Side-chain changes in a minibinder against a Tsukamurella oxidase-family protein

The target was a pyridoxamine 5'-phosphate oxidase family protein from Tsukamurella. Its site combined a strand, two helical stretches and neighbouring loops, and the binder was a 91-residue minibinder.

Target sequence: MTARSRVLPAYEAWKHLRGTTIGRIVTTAPDGTVDVFPVSYTVHDGEILIPTRLGTKLRDLATHPETVFEADGSDPTAQCVWSVVVRARARIHPNPAELRHAEKVHLEPLVDLSANQLVVLVPTSVSGREYRTR

Starting binder sequence: MSVEEELLKEALEVIRELYPEINGKIRVELLNVQPDPPYQITVRIIYPDPDDPSEEKSLTVLALMFNGEIYFYIFDDDADDDYPEVRPRAR

Predicted complex (target, then binder):
Amino acid sequence: MTARSRVLPAYEAWKHLRGTTIGRIVTTAPDGTVDVFPVSYTVHDGEILIPTRLGTKLRDLATHPETVFEADGSDPTAQCVWSVVVRARARIHPNPAELRHAEKVHLEPLVDLSANQLVVLVPTSVSGREYRTR
Amino acid sequence: MSVEEELLKEALEVIRELYPEINGKIRVELLNVQPDPPYQITVRIIYPDPDDPSEEKSLTVLALMFNGEIYFYIFDDDADDDYPEVRPRAR
């Protein structure tokens, strides 16, 4: 089966991104090591919102905010596979509701480990491709 | 005083309060600055290991201003993947 491919216009790339919830973020550690993390995400107002647990990923994004986000998927009804790469700058936003919960949770020691911060990716470029499978 | 200088000053004050064992000469390395809202700086604070002064340890500190509050995320660079301390501070 021969795939036909095309470069997606930006609005179609964003439509694909809004249709899925799992992607990957690429980070750069201070020593130059490149890491890839699967992440849950949502799209809001042309930005990508990623709830992020405190830890090394957050530190690395705070240190080196230039990042790459990728998502891909398939649509059997449309007989295509697609991929979208977003180059972006990460900004860390305290989640006000999560901060209020975190303050209560610091006083309540039974809080789970998912104290989420919000990473917002501000795009600098969006690249999408679609491959028809017939 | 610029927002960046204010954030750095506040970060150093918080570190002195939370880490009294850091009482020697420290070095501060500026790792990142976001000069647009939400204003953020990331610094590395390098200090002598209190248990072995011939060795150095470091903290990575993110200080940011969001909705009129200053938040601090303190990462111990020598620890495993433990949660950093988060200290919100209102202006």

In the starting model, binder strands 1 and 2 met target A62, T63, P65, R91 and I92. Strands 3 and 4 lay across target L54, R59, I92, P94 and L99, and strand 5 also reached L54. All structures and binding effects described here were computed, and would need confirmation by experiment.

1. Following Q40F, the binder was predicted to bind the target less tightly than the starting design. Q40, on binder strand 2, had formed a hydrogen bond to the backbone of target I92. Phenylalanine cannot make that bond and needs more room, either of which may have mattered. The variant could not be placed reliably on the target, and the starting design remained the current lead.

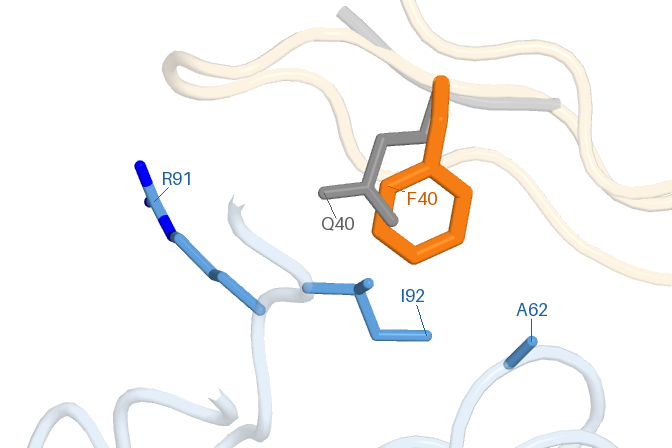
Q40F laid onto the earlier design's pose, with the old side chain gray, the new one orange, and target A62, R91 and I92 blue. Each close-up shows one of several predicted models, with close polar atoms joined by dashes; only those that persist from model to model count as bonds in the text.

2. With P88T, the binder's predicted engagement with the target was enhanced. Neither residue at this strand 5 position made a consistent target contact, and binder Y83 and V86 lost their packing on target R53 and L54, respectively. The contacts did not explain the gain, although threonine generally suits a strand better than proline, which lacks a backbone NH. This variant became the current lead.

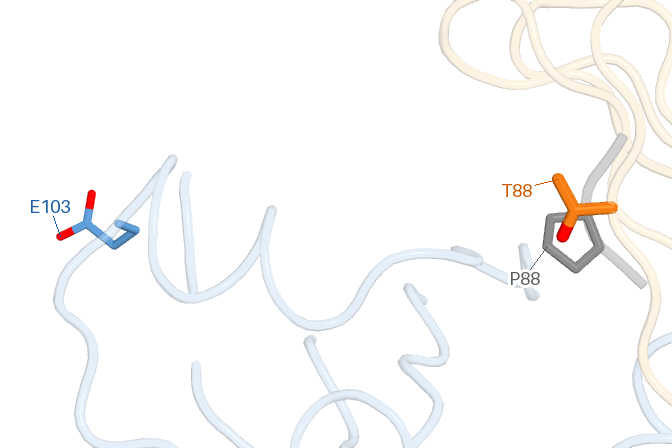
P88T, shown with target E103.

3. Under F75H, computed affinity went down. In the current lead, F75 on strand 4 rested against target L58 and R59, whereas histidine met T56 and R59. Binder Y73 also lost its hydrogen bond to target Q117, and binder D82 left target T56. The smaller, more polar ring probably covered this partly nonpolar patch less well, and F75 was kept.

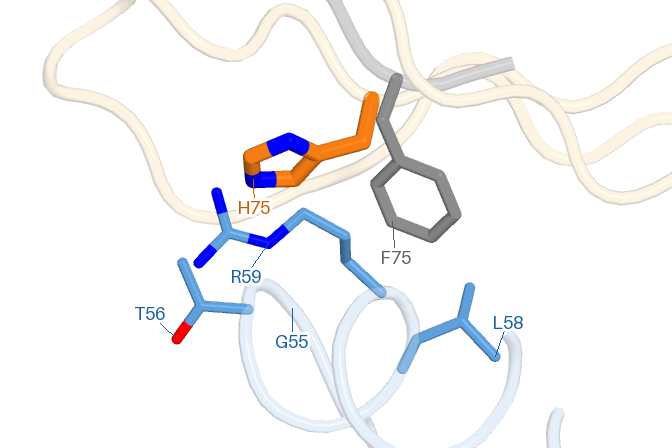
F75H beside target G55, T56, L58 and R59.

4. Once V86I was made, the binder was expected to grip the target about as tightly as the current lead did. Valine and isoleucine at this strand 5 position both only grazed target L54. The extra methylene apparently found no useful surface to bury, and the change was not kept.

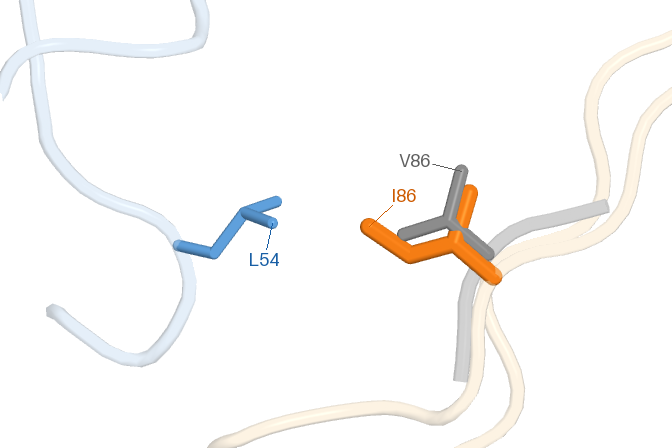
V86I, shown with target L54.

5. Following T60W, L64Y and V86F together, the binder was predicted to bind far less tightly. On binder strand 3, T60 had lain against target R59, and L64 against target I92 and P94; binder V86 had only brushed target L54. Three large aromatic side chains may have crowded the interface, but no dependable complex emerged and no single change could be blamed. All three were dropped.

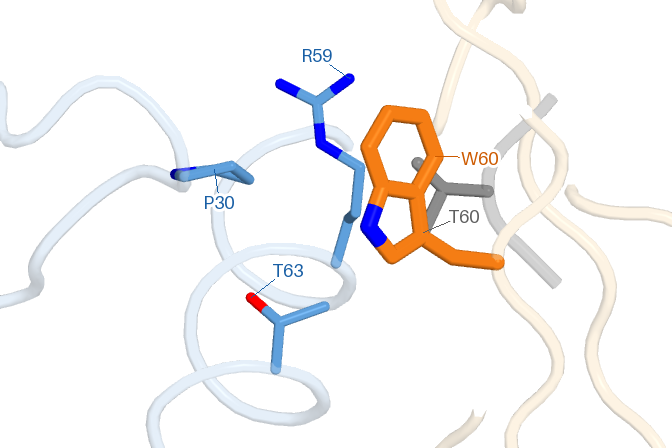
T60W with target P30, R59 and T63.

6. When the binder took on L31K, its modelled engagement was preserved. Lysine on strand 1 leaned on target T63 as leucine had, while binder F66 lost contact with target H93. The aliphatic part of lysine plausibly stood in for leucine. The current lead was unchanged.

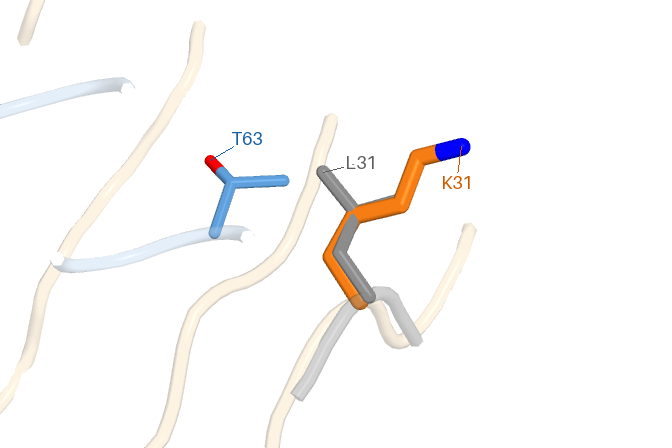
L31K beside target T63.

7. Under L31Y, V33F and F75N, predicted affinity fell sharply. On binder strand 1, L31 had touched target T63 and the V33 backbone had hydrogen-bonded to target R89; binder F75 had covered target L58 and R59. The variant's position on the target was uncertain. Added bulk on strand 1, loss of the ring on strand 4, or both could have been responsible, and the variant was set aside.

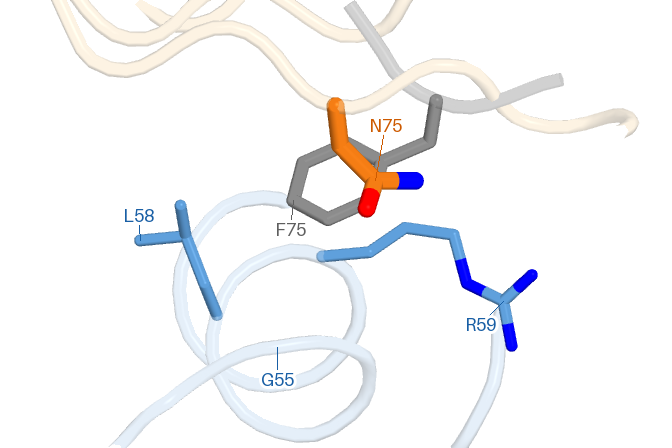
F75N with target G55, L58 and R59.

8. Once Q34N was made, the computed grip was about as tight as that of the current lead. Q34 on strand 1 had packed against target R91, which the shorter asparagine scarcely reached. Binder Y83 gained contact with target L54, possibly offsetting that loss. Glutamine stayed.

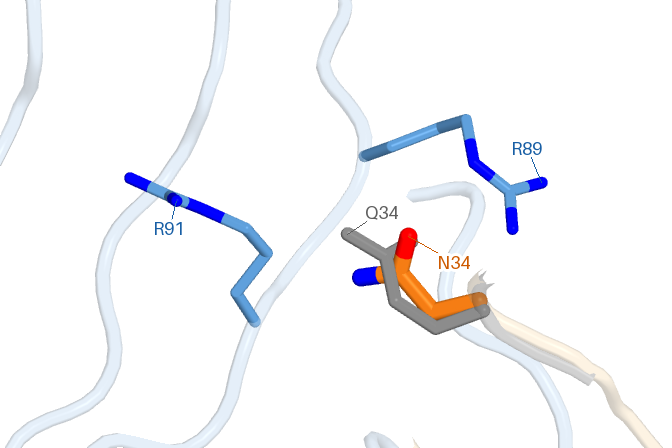
Q34N beside target R89 and R91.

9. Following F66H, the binder was predicted to bind about as tightly as the current lead. F66 on strand 3 had contacted target H93, P94 and E98. Histidine retained H93 and P94, while binder D82 lost contact with target G55. A flat ring against the proline seemed sufficient even when polar, but the change was not adopted.

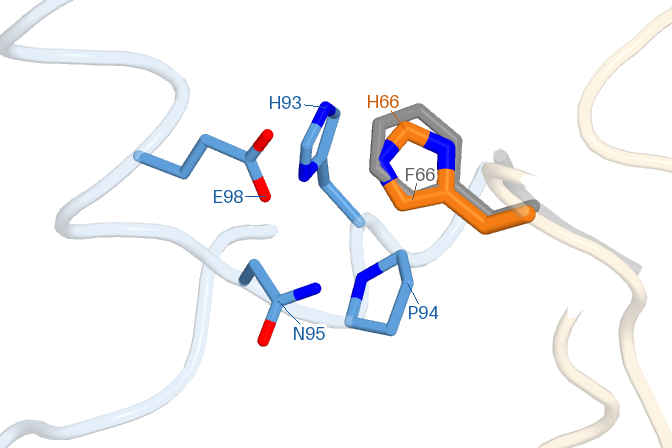
F66H with target H93, P94, N95 and E98.

10. With L64V, modelled engagement was enhanced. Leucine on strand 3 had touched target I92 and P94, whereas valine touched only P94. Around it, binder F66 traded target H93 for P96, binder Y71 gained target L99, and binder Y83 gained target L54. The shorter, strand-favoring side chain may have let the aromatic residues settle more closely on the target. L64V joined P88T in the current lead.

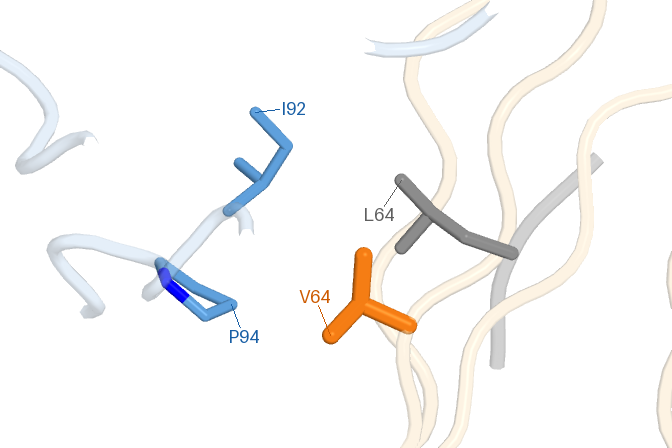
L64V beside target I92 and P94.

11. Under V64I, F75E and R87T, computed affinity dropped steeply. Binder V64 had sat on target P94, F75 on target G55 and R59, and R87 of strand 5 had just reached target E103. No trustworthy arrangement was found for the variant. Glutamate might have paired with target R59, but replacing a packed ring with a charge is often costly. Its effect could not be separated from the other changes, and none was kept.

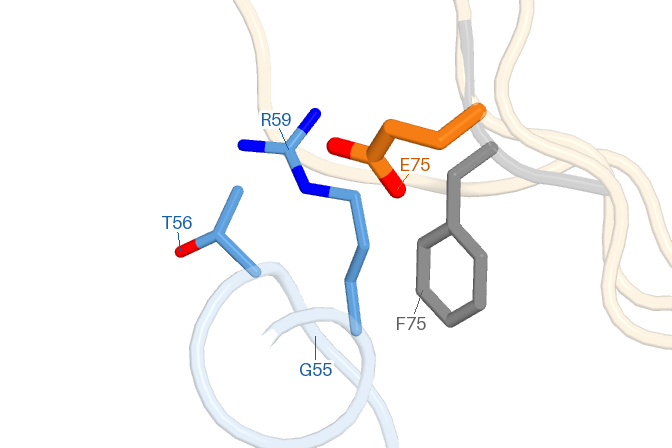
F75E with target G55, T56 and R59.

12. Once N32W was made, the binder was expected to hold the target about as firmly as the current lead did. N32 on strand 1 had touched target P65 and hydrogen-bonded to target R89. Tryptophan lay against both, but the backbone bond from binder V33 to target R89 also disappeared. Broader packing apparently balanced the lost hydrogen bonds, and N32 was retained.

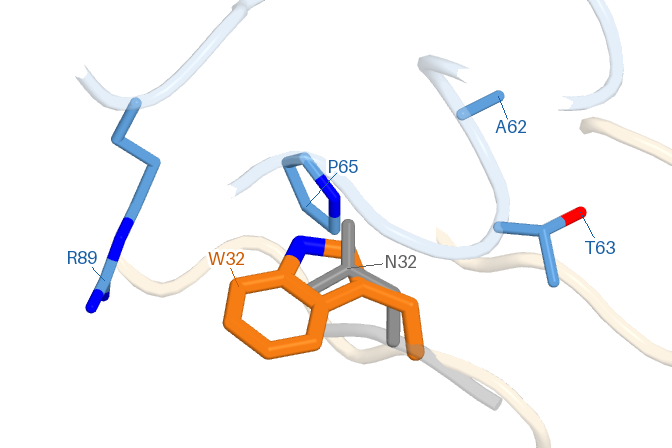
N32W with target A62, T63, P65 and R89.

13. Following Q34S, the binder was predicted to bind less tightly. Serine hardly reached target R91, and binder V33 lost its backbone bond to target R89. Binder F66 and Y71 also came away from target P96 and L99. Since asparagine had given up the R91 packing without a clear penalty, these wider losses seemed the likelier explanation. The change was discarded.

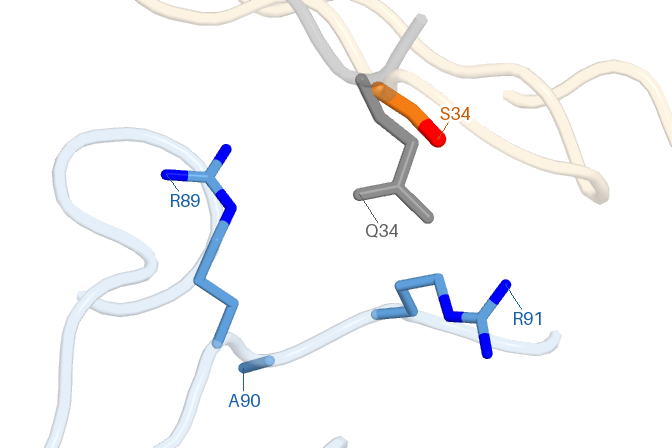
Q34S beside target R89, A90 and R91.

14. When the binder took on R87K, its predicted engagement was impaired. Lysine kept the positive charge but lost arginine's marginal contact with target E103. Binder F66 and Y71 again lost target P96 and L99, which may have mattered more, although the contacts did not show how a strand 5 change led to this. R87 stayed.

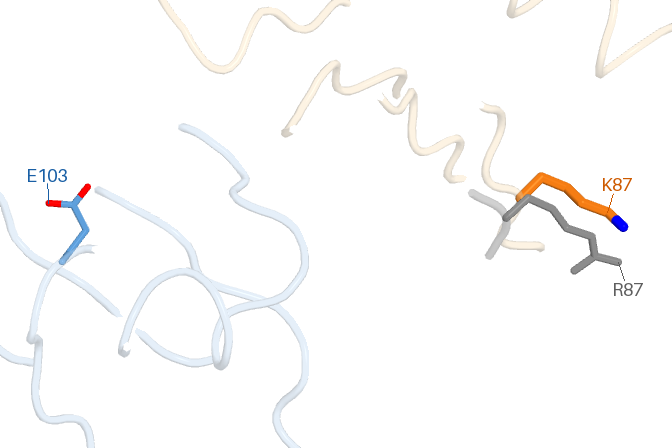
R87K, shown with target E103.

15. Under Q34D, D36E and D77N, computed affinity went up. Binder D34 kept the packing on target R91 and formed salt bridges with both R89 and R91. In the adjoining loop, E36 reached target R91, where D36 had made no lasting contact. Loop residue N77 gave up the salt bridge from D77 to target R59. Elsewhere, the binder T88 backbone gained a hydrogen bond to target E103, and binder D82 lost one to target T56. Acidic groups near the arginine pair plausibly outweighed the losses, though no change was tested alone. All three entered the current lead.

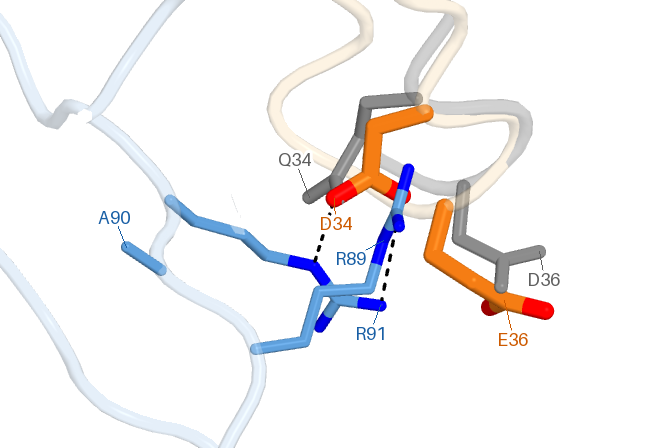
Q34D and D36E with target R89, A90 and R91.

16. Once R87V was made, the modelled grip roughly matched that of the current lead. R87 had by then packed against target E103; with valine, that contact and the neighbouring T88 backbone bond vanished. Binder Y73 lost target L99, while binder V86 gained target L54. Arginine thus appeared dispensable in this setting, perhaps because valine suits a strand. The change was not carried forward.

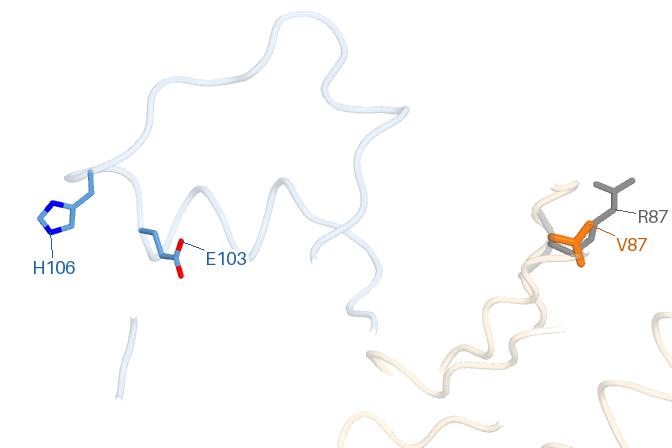
R87V with target E103 and H106.

17. Following E21D, the binder was predicted to bind about as tightly as the current lead. Neither acidic side chain in this binder loop engaged the target consistently. Binder R87 and T88 lost their contacts with target E103, again suggesting that these contributed little. E21 was retained.

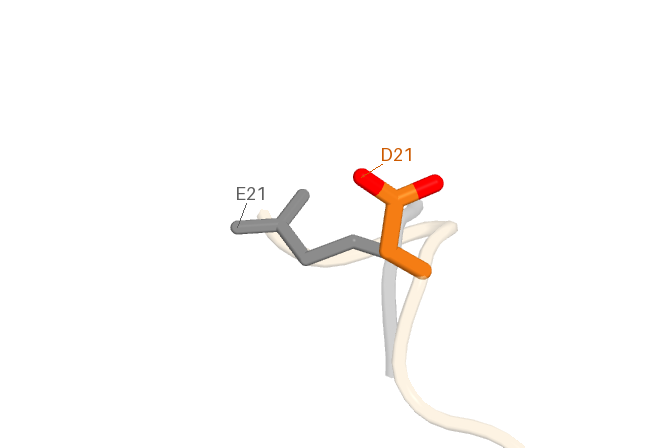
E21D, with no target residue near enough to be drawn.

The best design overall was variant 15, carrying Q34D, D36E, L64V, D77N and P88T. Its predicted binding was far better than that of the starting design, and its interface was modelled with confidence.

Final binder sequence: MSVEEELLKEALEVIRELYPEINGKIRVELLNVDPEPPYQITVRIIYPDPDDPSEEKSLTVLAVMFNGEIYFYIFDNDADDDYPEVRTRAR

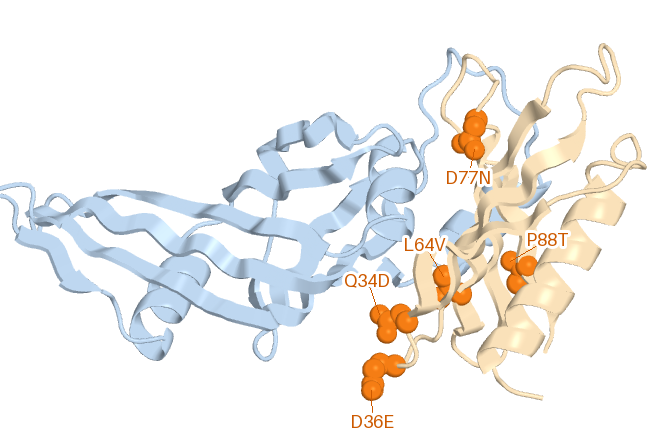
The final complex, with the target pale blue, the binder pale orange, and side chains that differ from the start as orange spheres.

The predictions favored a binder sheet with a polar side facing target R89 and R91. There they favored acidic residues at binder positions 34 and 36, tested only together and with D77N. Nearby, binder Q40 and T42 hydrogen-bonded to the backbone of target I92 and A62, respectively, and binder L62 packed against both.

Over target P94, P96 and L99, the predictions favored a compact valine at binder position 64, accompanied by rings at 66 and 71. They preferred phenylalanine to histidine at binder position 75, against target R59. Binder Y73, never varied, linked target L54, L58, L99 and Q117. Threonine was preferred to proline at binder position 88, while positions 21, 31, 32, 66 and 86 each tolerated a single substitution without gain.

The predictions disfavored replacing the binder's Q40 amide with a phenyl ring, shortening position 34 to serine, and placing lysine at 87. They were least favorable for combined changes that added several bulky aromatics or included a polar, non-aromatic replacement for binder F75.